The target was a Crinkler effector protein N-terminal domain-containing protein from Suillus, possibly only part of it: MSGPLRLKLNCIVLGDNPRRIFPVDIEQTEIVGDLKEVIKDKKRPEFDHVATDRLELWKVDLPIDEMIEHNLNNLTLDPTKSLSPVDEIVEIFPNAPPRKYLHIIVQCPPAVSSGPLHLKLNCIVFGDDPRHIFPVDVERTKTVGDLKNVIKVAKKPEFDHVAADRLDLWKVSDLMPTVEC

The starting binder was a 94-residue minibinder: SPFLRDDVEITEDNVQKIVVVLREARHEFMKELVARYLEQVDKGRLSLKRAKRSLQDIIEEFYAYREKTEENKREKKYYLDYIDYAFDEYEKAQ

The site centred on two target strands, around Ile124 and Trp170. The binder's first strand, residues 17 to 22, hydrogen-bonded to both through its backbone. Its N-terminal loop ran past Lys171 and the helix containing Val144, while its own helices covered Phe126 and Trp170.

Every structure and outcome below came from computation, not from an experiment. Each mutant was made from the current lead, initially the starting binder, and compared with it. All mutations were in the binder, and all residues numbered above 100 belong to the target.

## Mutant 1

The combination of p.Phe3Tyr, p.Ile10Val and p.Val19Ala was predicted to be neutral and was not kept. In the N-terminal loop, Tyr3 lay against Trp170 as phenylalanine had. Val10 stayed among Val138, Val144 and Leu147, exchanging packing against Lys142 for Leu119. On the strand, Ala19 lost contact with Phe126 but retained its backbone hydrogen bond to Trp170. The preserved backbone bonds may explain why smaller side chains were tolerated.

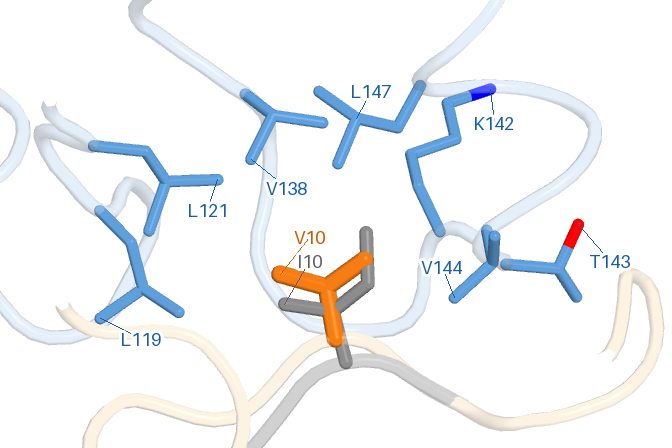
The p.Ile10Val mutation near Leu119, Val138, Val144 and Leu147, with the old side chain in gray, the new one in orange and target residues in blue. Dashes in these pictures mark polar contacts in a single prediction; the discussion ignores those that don't recur across predictions.

## Mutant 2

Carrying p.Phe3His, p.Val21Met, p.Glu28Ala and p.Leu33Phe, this mutant came out behind in the prediction and was discarded. His3 still met Trp170, and the longer Met21 added contact with Asp168. In the first helix, Ala28 settled against Phe126, while Phe33 kept Trp170 but lost Met176. Binder Val20 also lost its packing against Ile124 and Val125. A bulkier residue 21 may have disturbed the strand, though no mutation could be blamed individually.

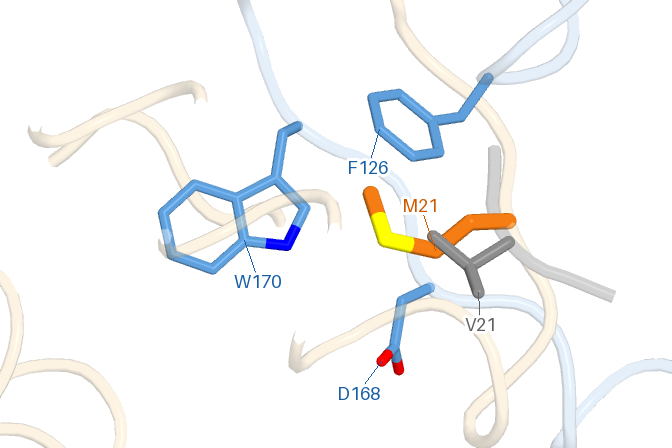
The p.Val21Met mutation beside target Phe126, Asp168 and Trp170.

## Mutant 3

Alone, p.Lys17Asp left predicted binding essentially unchanged and was not adopted. At the start of the strand, aspartate preserved both the backbone hydrogen bond and the packing that lysine had made with Val172. Because the charge was reversed with little effect, this position probably contributed mainly through its backbone.

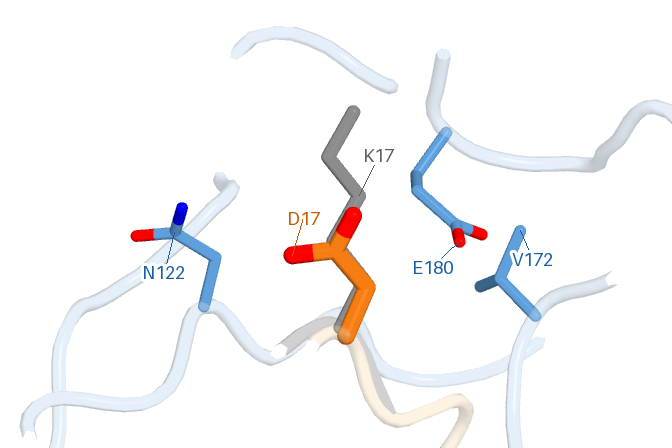
The p.Lys17Asp mutation with target Asn122, Val172 and Glu180.

## Mutant 4

Together, p.Pro2Val, p.Val8Phe and p.Val21Tyr were predicted to be deleterious, so the current lead stood. Val2 and Phe8 reproduced the loop contacts of their predecessors. Tyr21 added hydrogen bonds to Asp168 and Trp170, but binder Val20 lost its packing against Ile124, and binder Leu33 lost Trp170. As in mutant 2, a large residue 21 coincided with poorer packing next door, which the new hydrogen bonds evidently did not offset.

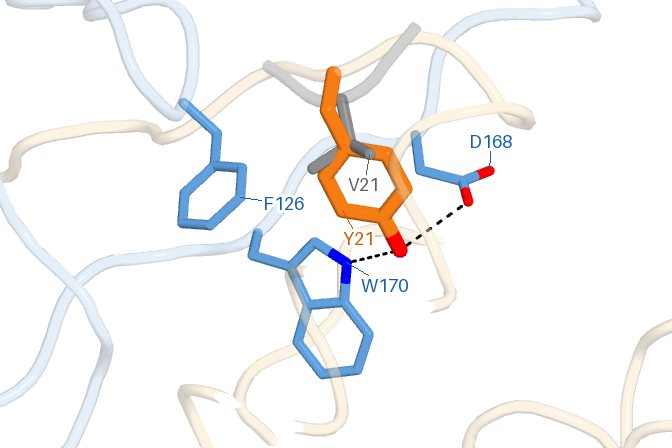
The p.Val21Tyr mutation among target Phe126, Asp168 and Trp170.

## Mutant 5

The prediction was neutral for p.Thr11Ile, p.Gln16Thr and p.Ile18Val, and none was carried forward. Thr11 had only grazed Leu119, whereas Ile11 lay against Arg140 and bonded to its backbone. However, binder Glu12 lost its salt bridge to that arginine. Thr16 kept the backbone bond to Asn122, and Val18 retained its strand pairing and Leu169 contact while losing Cys123. Gains and losses may have cancelled.

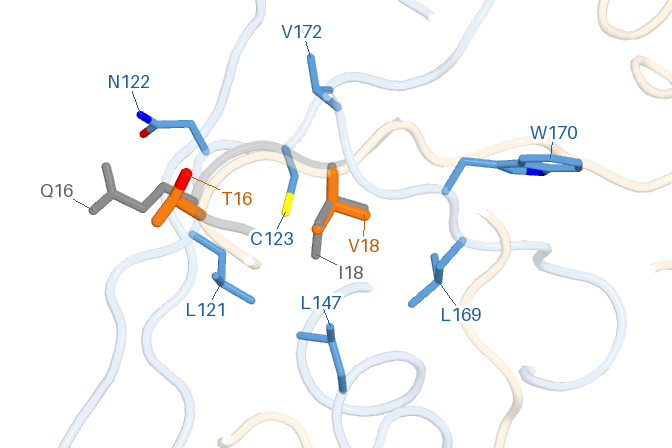
The p.Ile18Val and p.Gln16Thr mutations near target Leu121, Asn122, Cys123 and Leu169.

## Mutant 6

The set p.Ser1Gln, p.Pro2Asp, p.Phe29Leu and p.Leu33Tyr was predicted to diminish binding and was dropped. Gln1 remained marginal to the interface. Asp2 gained a hydrogen bond to Ser173 but gave up proline's contact with Met176. In the helix, Leu29 no longer reached Val179, while Tyr33 maintained leucine's contacts. Reduced nonpolar coverage was a plausible cause, although the mutations were not separated.

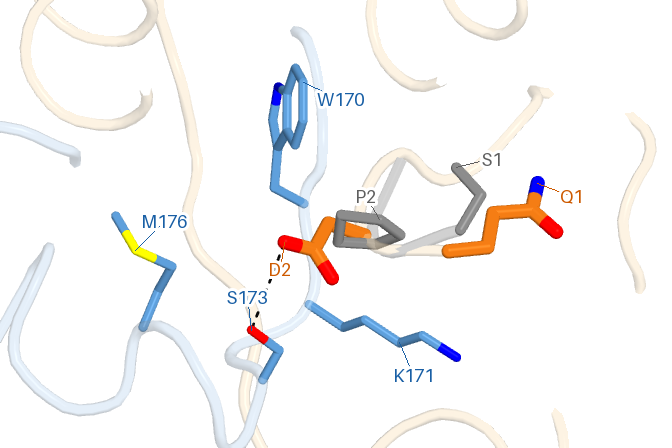
The p.Pro2Asp and p.Ser1Gln mutations beside target Trp170, Lys171, Ser173 and Met176.

## Mutant 7

Tested by itself, p.Leu33Phe was predicted to be neutral, and leucine was retained. The aromatic ring touched Trp170 and Met176, just as leucine had. This helix position therefore seemed to accept either hydrophobic shape, and the mutation alone was unlikely to account for the result of mutant 2.

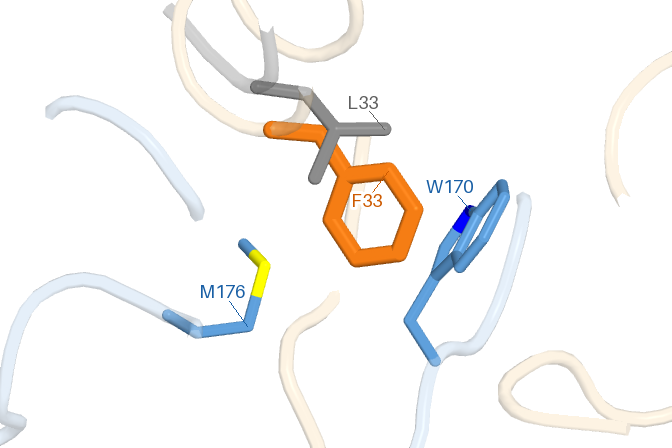
The p.Leu33Phe mutation against target Trp170 and Met176.

## Mutant 8

With p.Phe3Tyr, p.Ile10Leu and p.Thr11Gly, the binder came out ahead in the prediction and became the current lead. Tyr3 preserved the Trp170 contact. Leu10 occupied the hydrophobic patch of Val138, Val144 and Leu147, losing isoleucine's contact with Thr143. Gly11 hydrogen-bonded to Arg140 through its backbone, while the salt bridge from binder Glu12 disappeared.

Mutant 5 had made a similar exchange at Arg140 without benefit, so the new bonding was not a sufficient explanation. Glycine's flexibility may have helped the loop seat Leu10, but the credit belonged to the combination.

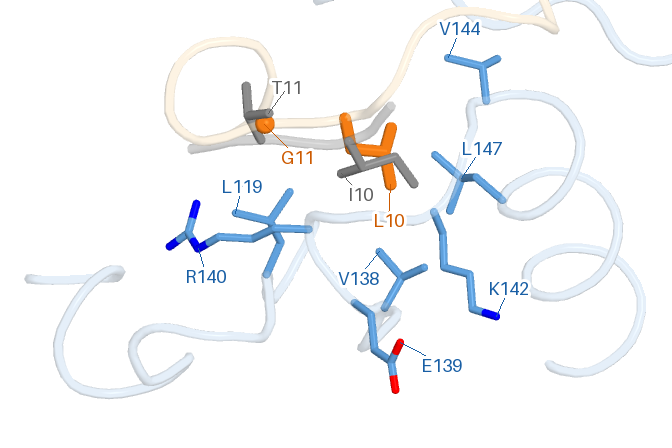
The p.Ile10Leu and p.Thr11Gly mutations near target Val138, Arg140, Val144 and Leu147, with the old binder laid onto the new pose.

## Mutant 9

The single mutation p.Glu9Ile was predicted to boost binding and was incorporated into the current lead. Glutamate had merely skimmed the target loop from Arg140 to Thr143. Isoleucine rested against Thr141, and binder Val8 gained packing against Val144, although binder Val15 loosened from Leu121. A β-branched, nonpolar residue probably suited this extended stretch, both by favouring its conformation and by covering part of the threonine.

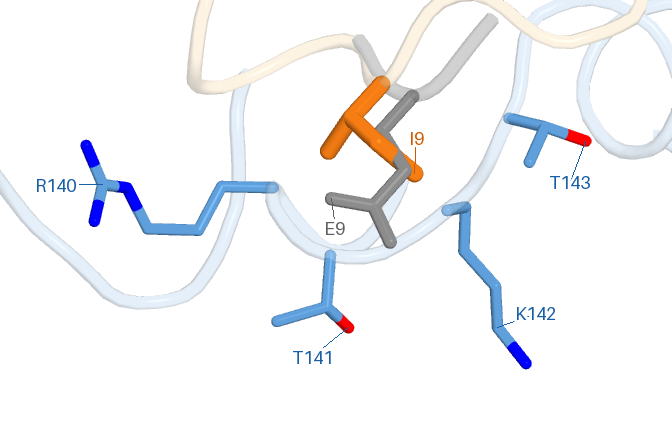
The p.Glu9Ile mutation beside target Arg140, Thr141, Lys142 and Thr143, with the old binder laid onto the new pose.

## Mutant 10

No appreciable change was predicted for p.Val15Ile, which was left out. In the loop preceding the strand, both valine and isoleucine made only glancing contact with Leu121 and Lys171. The extra carbon apparently found nothing useful to fill.

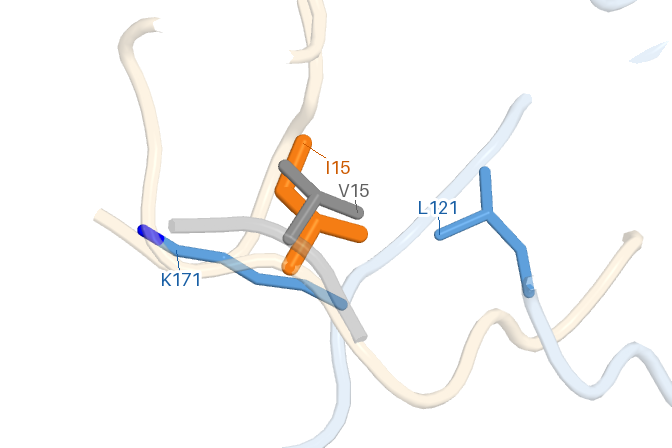
The p.Val15Ile mutation near target Leu121 and Lys171.

## Mutant 11

Combining p.Arg5His, p.Val21Ile and p.Leu46Asn was predicted to be strongly deleterious, and the mutant was rejected. His5 lost arginine's slight contact with Val144, and Asn46, in a later loop, lost leucine's contact with target Glu37. Ile21 added packing against Phe126 and Asp168, but the binder moved on the target. Binder Pro2 and Tyr3 both left Trp170, and Pro2 lost its backbone bond to Lys171.

Release of the N-terminus probably mattered. An enlarged residue 21 had again accompanied a predicted loss, though never without other mutations.

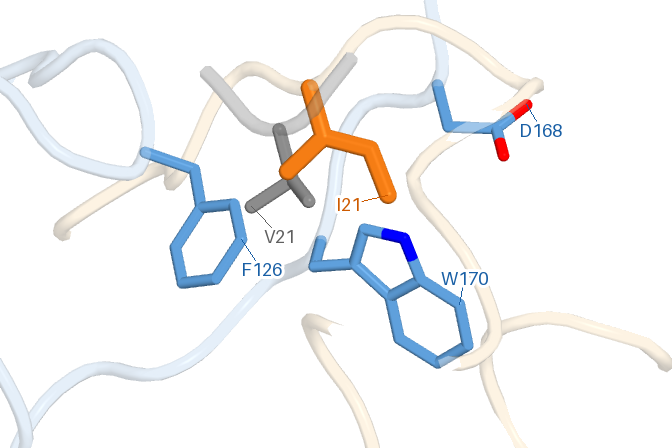
The p.Val21Ile mutation with target Phe126, Asp168 and Trp170.

## Mutant 12

The mutant bearing p.Ser1Gln, p.Leu4Val, p.Asp6Glu and p.Val8Ala fell behind in the prediction and was not pursued. Leu4 had nestled among Val144, Leu169, Trp170 and Lys171, but Val4 made no consistent contact. Instead, binder Tyr3 left Trp170 for Val144 and Leu169, and Gln1 took over the Lys171 backbone bond from Pro2, suggesting that the chain had slipped by one residue.

Glu6 preserved the salt bridge to Lys148, while Ala8 lost its packing against Val144. Shortening residue 4 was a likely, but unisolated, cause.

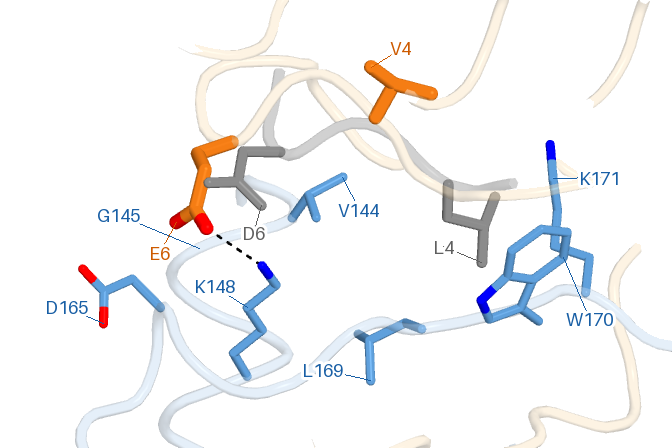
The p.Asp6Glu and p.Leu4Val mutations near target Val144, Gly145, Lys148, Leu169 and Trp170.

## Mutant 13

On its own, p.Asp6Leu was predicted to diminish binding, so aspartate stayed. Asp6 had paired with Lys148 and bonded to the backbone of Val144 and Gly145. Leu6 instead entered the patch around Val138 and Leu147 that had accommodated binder Leu10. The binding pose changed, and binder Pro2 and Tyr3 lost Trp170. The acidic residue thus appeared to hold the loop in register, whereas leucine drew it toward a competing hydrophobic site.

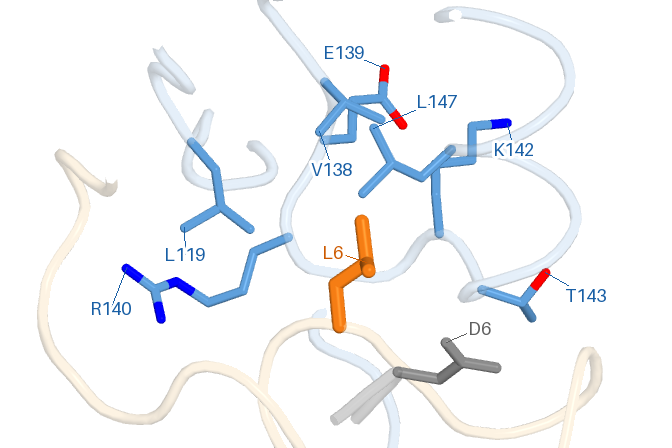
The p.Asp6Leu mutation near target Leu119, Val138, Lys142 and Leu147, with the old binder laid onto the new pose.

## Mutant 14

As a group, p.Ile18Val, p.Val19Met, p.Val20Ile and p.Leu46Ile were predicted to be beneficial, and all passed into the current lead. The strand kept its backbone bonds. Val18 gave up Leu121 and Cys123 but still touched Leu169. Met19 added Ile124 to the existing Phe126 contact, and Ile20 reached Phe134 while keeping valine's hydrophobic partners. Ile46 lost contact with target Glu37.

Fuller packing at positions 19 and 20 was the most plausible explanation, although neither mutation was tested alone.

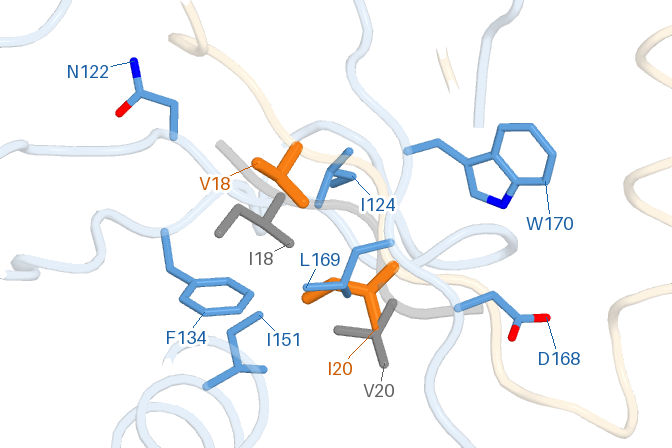
The p.Val20Ile and p.Ile18Val mutations among target Ile124, Phe134, Ile151 and Leu169.

## Mutant 15

The prediction for p.Arg45Leu was deleterious, and arginine was kept. This loop residue had made no lasting contact with the target, and leucine only brushed Val179 and Glu180. Binder Pro2 lost Asp174 and Leu175, while binder Tyr37 gained Leu175. These small, indirect changes did not clearly explain the outcome.

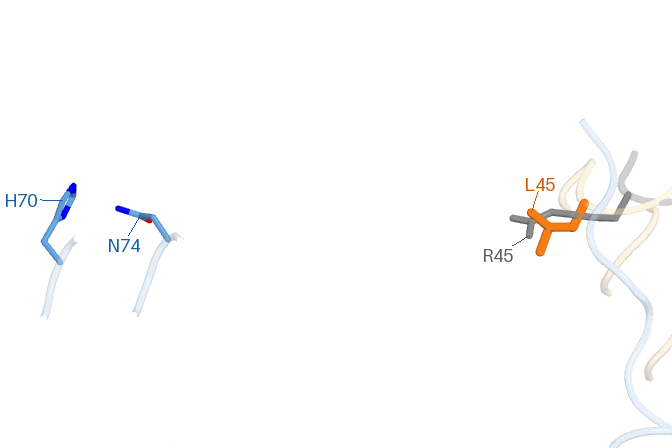
The p.Arg45Leu mutation with target His70 and Asn74.

## What the target favoured

The best design was mutant 14, which also carried the mutations of mutants 8 and 9. It came out far ahead of the starting binder in the prediction, with a confidently modelled interface.

Its sequence was: SPYLRDDVILGEDNVQKVMIVLREARHEFMKELVARYLEQVDKGRISLKRAKRSLQDIIEEFYAYREKTEENKREKKYYLDYIDYAFDEYEKAQ

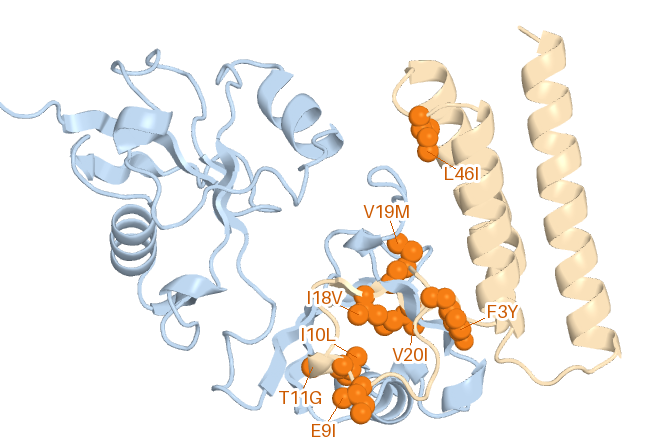
The whole final complex, with the target in pale blue, the binder in pale orange and side chains that differ from the start as orange spheres.

The predictions favoured a binder strand paired with both target strands and carrying nonpolar side chains: Val18 against Leu169, Met19 over Ile124 and Phe126, Ile20 reaching Phe134 and Ile151, and Leu22 against Phe159. From the helices, binder Phe29, Met30, Ile58 and Phe62 covered Trp170, while binder Arg26 and Arg66 formed salt bridges with Asp168, although most of these positions were never varied.

In the N-terminal loop, the predictions favoured Pro2 and an aromatic residue 3 at Trp170, Leu4 beside Leu169, and an acidic residue 6 facing Lys148. Further along, they preferred Ile9 against Thr141, with Leu10 in the Val138 and Leu147 patch followed by Gly11. Binder positions 15, 17 and 33 tolerated the single replacements tried.

The clearest changes to avoid were leucine at binder positions 6 and 45. Shortening Leu4 or enlarging Val21 also looked unfavourable, though only on evidence from combined mutations. Overall, the predictions favoured added hydrophobic packing where it left the backbone pairing and the register of the loop intact.